# Fitting a minibinder to a DNA methyltransferase

How can a small protein grip a surface where greasy and aromatic side chains lie among charged ones? Covering hydrophobic groups releases water, but covering a charge is costly unless a partner takes the water's place. Such is the problem posed by this site on a SAM-dependent DNA methyltransferase from Methylocystaceae. None of these binders has been made or tested; all structures and binding effects are predictions.

Target sequence: MTLPRGARAIMASRREPPTSLDFFPTPPWATRALVEYVLEPNGFEPKLMRAWDPCCGEGHMAETLKESFGDVEASDIFDYGRGYRLADVLETGVIYDNRADLVITNPPFNIALDIALAVLSRWRFEGLFLLMRTSWLESEERYRKLFSFYPPDVFAPFVERVPMVKGRYDPKASSATSYAWIGWMNPETFRASAGPAITFIPPCRKRLETKADIRRWCAPAAAPLFDGAP

Starting binder, 75 residues: MSETPRARLSDEQIDILIDGMKRLGGDGGVDEALRRVEDADDDTERNAAAHELLYLLSQMDGDADDVLDAIRRAR

A model of the two together, with the target as the first chain:
């Protein structure tokens, strides 16, 4: 979230880009990998559950989650023009009024700490799963404020590169940085007493990435999808 | 079933948190969260309210770090 920066763009003569410059759409196969290698093995039954993506961007993750979940709510603080709900996940009422079972999102790096703290301190869920570059774990501040009070239950690194490109899903792109799913689960229901677990997500892109994903998300072939555009 | 936070705060940790938040002060949100902790009917509600205070503390600068450290050291 770029709340301070977006809201202050007019008052700061140097333009900071809106949240869209920190927008890294999630490749659909990386979302499917969460379901197959993390959620189902831990006993979640997505078809019977509701997911919430509160940093949905243009919907890459939320629309993919609909393949597996009984219901998916998608929201973002910024309007990307895709019809998703405009809401700030950091507002107390937004979390307390939400009826999702799982919070699943790829948040902006600069606000991921605040999102994790808000969700975990106002806990109403069966789980929280964040897609983050692995360097997010390396921080004294995040340890002091988050990891020491709310240690993750799951660390699930991708063994292959996840192509995370600012502003778009590009299956031909490469990535210099490593990504992982990081998860917290309701301790009364799941593996809380066993401590954190490492789950390697094996090579799966060739099987889980589809031609339909490319047609849907990799404009310019998206023109027919927006036939109603003015 | 309780919407229990991942780490349950002990009574000592909650006392440190309350005392620290009262010293640091705050706005109406802090005052409301303090009221929720003090008025809680059971340990589950008290702990949930304490996690809201912990969140508010994490958003404060300066002396908040010393309070966080003290809570972390307490068992």
């Amino acid at each position: 979230m770029t709340l301070p920066r977006g809201a202050r763009a007019i008052m700061a003569s140097r333009r900071e880009p809106p949240t869209s410059l920190d927008f890294f759409p999630t490749p659909p196969w990386a979302t499917r990998a969460l379901v197959e290698y993390v959620l189902e093995p831990n006993g979640f039954e997505p078809k019977l559950m509701r997911a919430w993506d509160p940093c949905c961007g243009e919907g890459h993750m939320a629309e993919t989650l609909k393949e597996s979940f009984g219901d998916v709510e998608a929201s973002d603080i910024f309007d990307y023009g895709r019809g998703y709900r405009l809401a700030d996940v950091l507002e107390t009422g937004v979390i307390y009024d939400n009826r999702a079972d799982l919070v699943i999102t790829n948040p902006p790096f600069n606000i991921a700490l605040d999102i994790a703290l808000a969700v975990l301190s106002r806990w109403r869920f069966e789980g929280l799963f964040l897609l983050m570059r692995t360097s997010w774990l390396e921080s004294e501040e995040r340890y002091r404020k988050l990891f020491s009070f709310y240690p993750p239950d799951v660390f699930a690194p991708f063994v292959e590169r996840v192509p995370m490109v600012k502003g778009r899903y590009d299956p031909k792109a490469s990535s210099a940085t490593s990504y992982a799913w990081i998860g917290w689960m309701n301790p009364e229901t799941f593996r809380a007493s066993a401590g954190p677990a490492i789950t390697f997500i094996p090579p799966c892109r060739k099987r889980l990435e589809t031609k339909a994903d490319i047609r849907r998300w990799c404009a310019p072939a998206a023109a027919p999808l927006f036939d109603g555009a003015p | 079933m309780s919407e229990t936070p991942r780490a349950r705060l002990s009574d000592e940790q909650i006392d440190i948190l309350i005392d620290g938040m009262k010293r640091l002060g705050g706005d109406g949100g802090v005052d409301e969260a303090l009221r929720r902790v003090e008025d809680a009917d059971d340990d589950t509600e008290r702990n949930a309210a304490a996690h809201e205070l912990l969140y508010l503390l994490s958003q404060m600068d300066g002396d908040a770090d010393d309070v966080l450290d003290a809570i972390r050291r307490a068992r």

The binder approaches with its N-terminal loop and helices 3 and 4. Each step makes replacements in the incumbent, the best design so far, and is judged against it.

## Step 1: S58R

Problem: What happens when S58R puts a long cation on binder helix 3?

Solution: The replacement is predicted to destabilize the complex severely. S58 packs against target K145 and forms a backbone hydrogen bond with it, whereas the variant has no reliable docked arrangement. Arginine may be too bulky here, or repelled by the lysine.

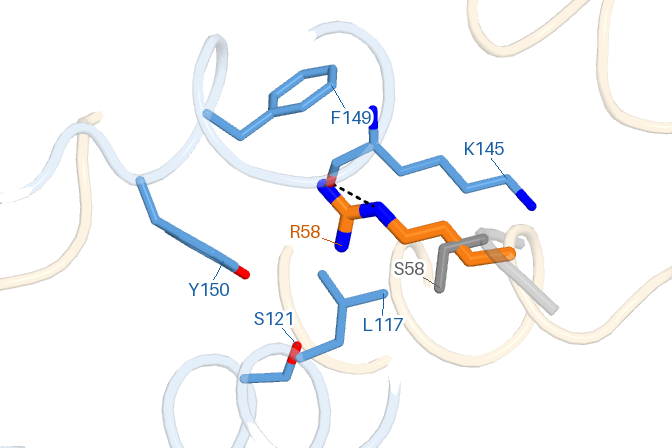
S58R beside target K145, F149 and Y150, with the old side chain gray, the new one orange and target residues blue. Only one of the repeated predictions is pictured each time, with dashes for its possible hydrogen bonds; some don't hold up in repeat predictions, and the text doesn't count them.

## Step 2: E3K+H51N

Problem: How does E3K+H51N, spanning the N-terminal loop and helix 3, fare?

Solution: Predicted binding is improved, and this design becomes the incumbent. E3 forms a salt bridge with target R124; K3 instead pairs with target E126 and lies against R124 and F125. N51 keeps histidine's contact with target S121 and hydrogen bond to Y150, but no longer packs against that ring, which binder A7 now meets. Neither replacement can be credited separately.

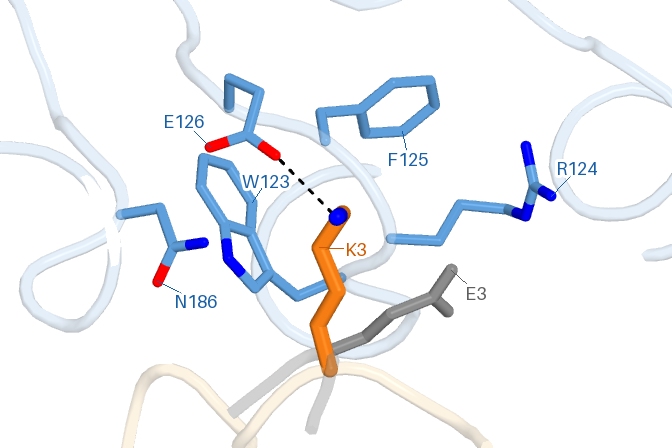
E3K with target R124, F125 and E126.

## Step 3: R6M+Y55Q

Problem: What follows when R6M+Y55Q removes a loop charge and a helix 3 ring?

Solution: Computed binding goes down sharply, and no trustworthy placement emerges. In the incumbent, R6 rests on target L120, W123, Y150 and W184 and pairs with D153, while Y55 covers target L117, A118 and R122. Glutamine probably covers that largely nonpolar patch poorly, though R6M may share the blame.

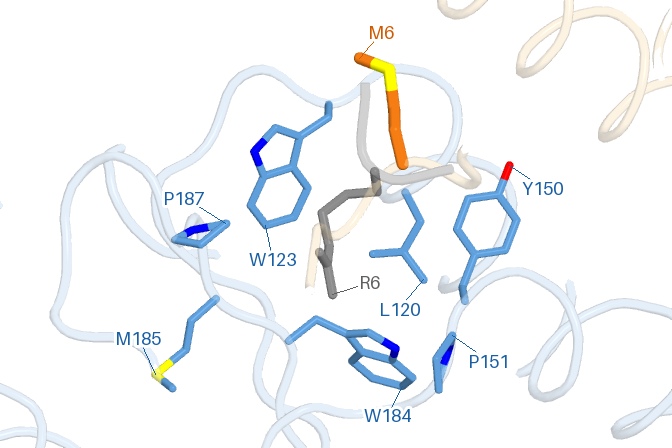
R6M with target L120, W123, Y150 and W184.

## Step 4: K3R+L9F

Problem: Does enlarging loop side chains with K3R+L9F matter?

Solution: Predicted binding is essentially unchanged, so the incumbent stays. R3 lacks lysine's salt bridge to target E126, and F9 only grazes target F149, against which L9 packs. New contacts from binder R72 to target R144 and F149 may compensate.

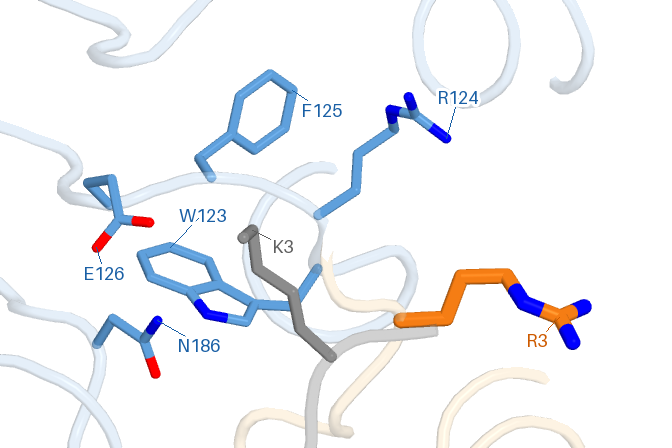
K3R with target R124, F125 and E126.

## Step 5: N51D

Problem: What does N51D, turning an amide into an acid, do on helix 3?

Solution: It is predicted to be highly damaging. N51 touches target S121 and hydrogen-bonds to Y150; with D51, the binder finds no dependable position. Since the shapes are so similar, the likely cause is the cost of partly burying a negative charge.

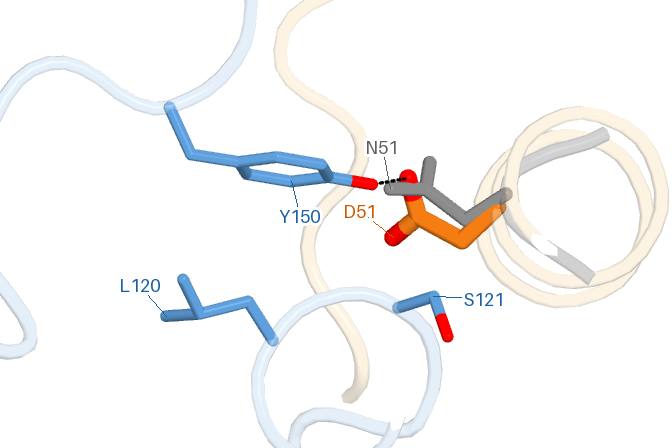
N51D with target L120, S121 and Y150.

## Step 6: R6F+D61N

Problem: How does the binder respond to losing loop charges through R6F+D61N?

Solution: The pair is predicted to be tolerated, without displacing the incumbent. The binder shifts, and F6 gives up arginine's salt bridge to target D153, lying against L120, Y150, M185 and N186. Nonpolar packing may make up the difference. Neither D61 nor N61 contacts the target consistently.

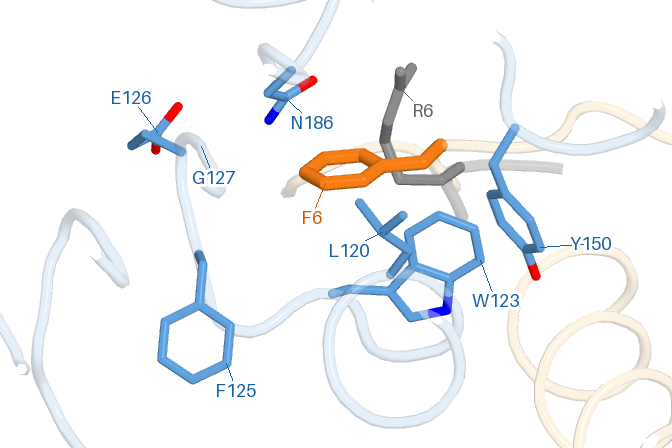
R6F with target L120, Y150 and N186.

## Step 7: R6K+M60L

Problem: What comes of the conservative loop replacements R6K+M60L?

Solution: Computed binding holds about level, and the incumbent remains. K6 preserves arginine's packing and its bridge to target D153, adding contact with P187 and a hydrogen bond to the M185 backbone. Binder L9 loses target F149, and position 60 makes no lasting contact either way.

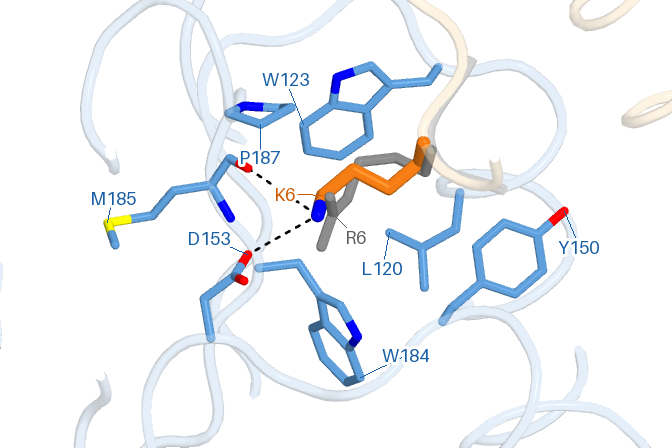
R6K with target W123, D153, M185 and P187.

## Step 8: N51L+D65E

Problem: What is the effect of N51L+D65E, on helices 3 and 4?

Solution: The modelled interaction is about as strong as before, so neither is kept. L51 merely brushes target S121 and Y150, forfeiting asparagine's hydrogen bond, while E65 retains aspartate's salt bridge to target R144. That hydrogen bond seems dispensable, although added N-terminal contacts could mask its loss.

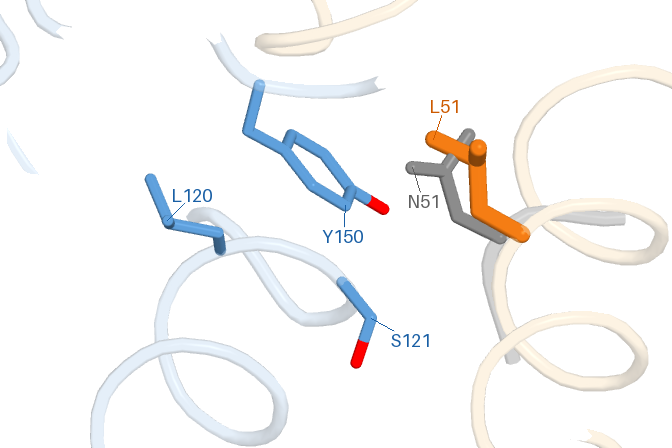
N51L with target L120, S121 and Y150.

## Step 9: K3L

Problem: What if K3L removes the charge near the binder's N-terminus?

Solution: Predicted binding barely moves, and K3 stays. Leucine still touches target R124 but loses F125 and the E126 salt bridge, while binder R6 gains a hydrogen bond to the target M185 backbone. Together with step 4, this suggests that the bridge contributes little.

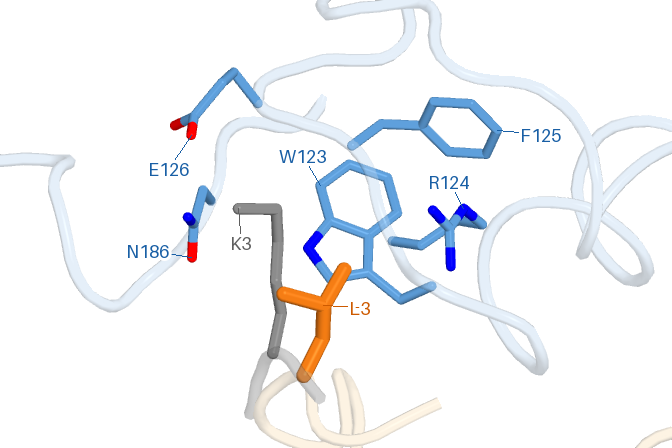
K3L with target R124, F125 and E126.

## Step 10: D65L

Problem: How does D65L, exchanging an acid for a hydrocarbon on helix 4, turn out?

Solution: It is predicted to stabilize the complex and is carried forward. D65 forms a salt bridge with target R144; L65 packs against both R144 and K145, and binder D69 takes over the bridge. Arginine and lysine have long nonpolar stems, so leucine plausibly covers these while a neighbouring acid satisfies the charge.

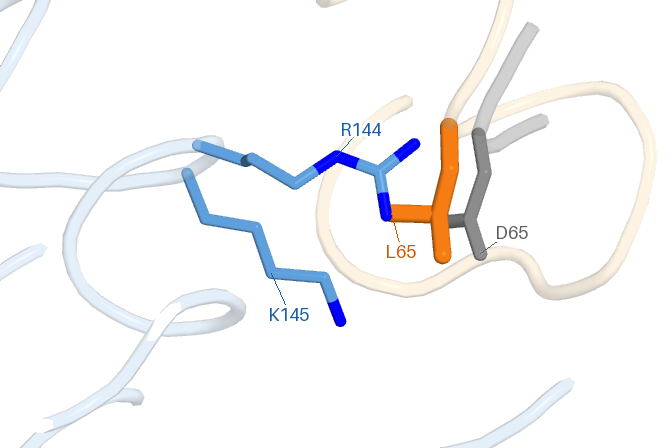
D65L with target R144 and K145.

## Step 11: Q59L+L65E

Problem: Where does Q59L+L65E, on helices 3 and 4, lead?

Solution: The modelled interaction gets weaker, and the incumbent stands. L59 cannot make glutamine's hydrogen bond to target D114. E65 pairs with target R144, but leucine's packing and the bridge from binder D69 disappear. This roughly undoes step 10, so the cost of Q59L itself is uncertain.

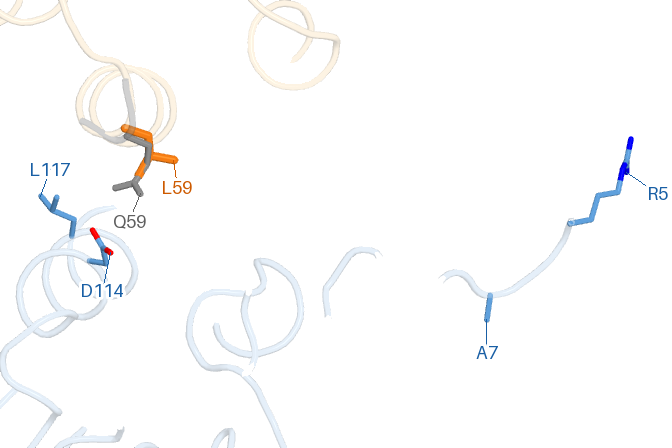
Q59L with target D114 and L117.

## Step 12: L54F+R72Y

Problem: What happens when L54F+R72Y adds aromatic rings to helices 3 and 4?

Solution: Predicted binding is greatly reduced, and both are discarded. F54 extends leucine's contact with target F149 to Y150, and Y72 keeps arginine's packing on target Y143 and S148 while hydrogen-bonding to Y143. However, binder S58 and L65 stop packing against target K145, and L65 also leaves R144. Either ring might prop the helices away from the surface.

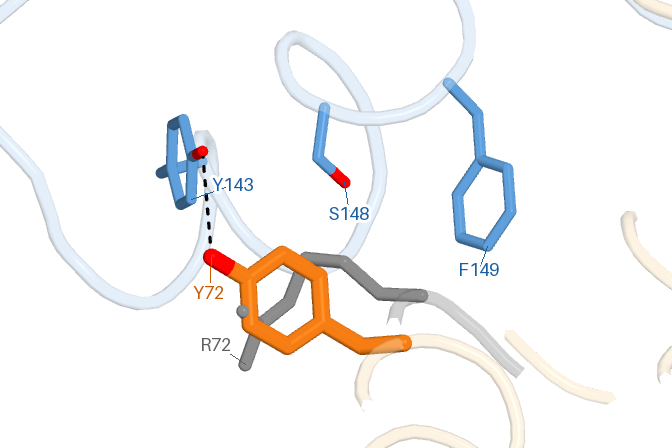
R72Y with target Y143, S148 and F149.

## Step 13: N51E

Problem: How does a longer, acidic side chain fare on helix 3 with N51E?

Solution: Computed binding goes down steeply, so N51 stays. E51 retains the contact with target S121 and the hydrogen bond to Y150, losing only the packing against that ring, which hardly explains the drop. With aspartate also unfavorable and leucine tolerated, negative charge is the probable culprit.

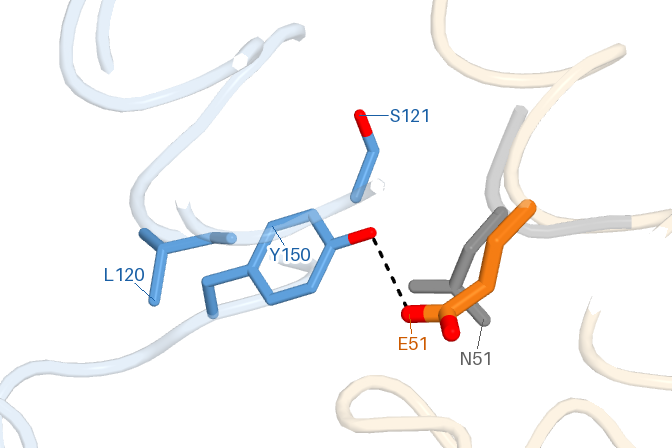
N51E with target L120, S121 and Y150.

## Step 14: T4S+P5L+R6F+L68M

Problem: What results from altering the N-terminal loop and helix 4 with T4S+P5L+R6F+L68M?

Solution: The combination is predicted to be advantageous and becomes the incumbent. Where P5 has no persistent contact, L5 nestles against target L120, F125, G127, M185 and N186. F6 leaves arginine's site and the D153 bridge for target S121 and R122, and S4 loses threonine's hydrogen bond to target E188. M68 covers target K145 and F149 as leucine does, and binder D66 gains a bridge to R144. The new hydrophobic packing may outweigh the lost polar bonds, but no replacement is isolated.

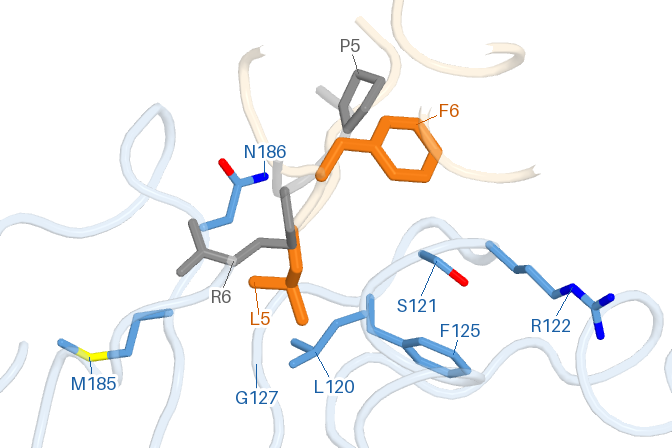
R6F and P5L with target L120, S121, R122, F125 and M185.

## Step 15: S4P+L5R+S58Q+M68L

Problem: What results from altering the loop and helices 3 and 4 with S4P+L5R+S58Q+M68L?

Solution: The modelled interaction gets much weaker, so the incumbent is retained. The binder shifts: P4 and R5 meet target W123, R5 abandons leucine's patch, and binder F6 loses target S121 and R122. Q58 adds contact with target L117 and further hydrogen bonding to K145, while L68 packs like methionine. Disrupted loop packing is a plausible cause, though crowding at position 58 could contribute.

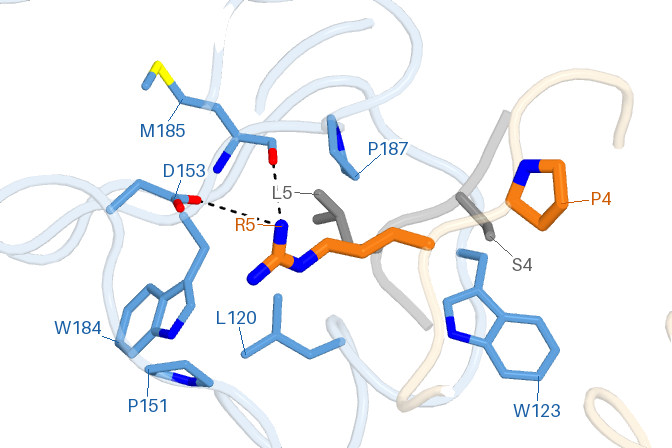
L5R and S4P with target L120, W123, M185 and P187.

## The resulting design

The best design is that of step 14, carrying E3K+T4S+P5L+R6F+H51N+D65L+L68M. Its predicted binding is much better than the starting binder's, and its interface is modelled with confidence.

Final sequence: MSKSLFARLSDEQIDILIDGMKRLGGDGGVDEALRRVEDADDDTERNAAANELLYLLSQMDGDALDVMDAIRRAR

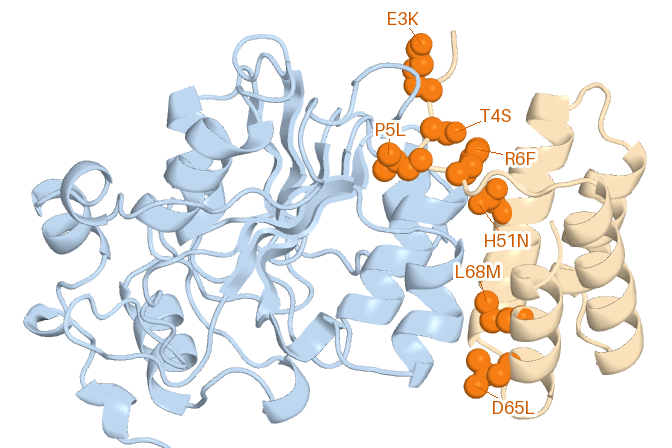
The final complex, with the target pale blue, the binder pale orange and side chains that differ from the start as orange spheres.

## What this target wants

The predictions favor broad nonpolar coverage bordered by polar partners. Binder L54, M68 and I71 gather on target F149, Y55 covers target L117, A118 and R122, and hydrophobic L5 and F6 seat the loop around target L120–F125. Leucine at binder position 65 suits the stems of target R144 and K145, with the acids D66 and D69 nearby to pair with R144. Binder E52 and Q59 supply partners for target R122 and D114, while positions 3 and 6 accept varied side chains.

The models also favor a neutral residue at binder position 51 and small serine at 58. The clearest things to avoid are acids at 51 and arginine at 58. Removing the ring at 55, adding rings at 54 and 72, and putting a charge at 5 also look risky, although each is tried only alongside other replacements.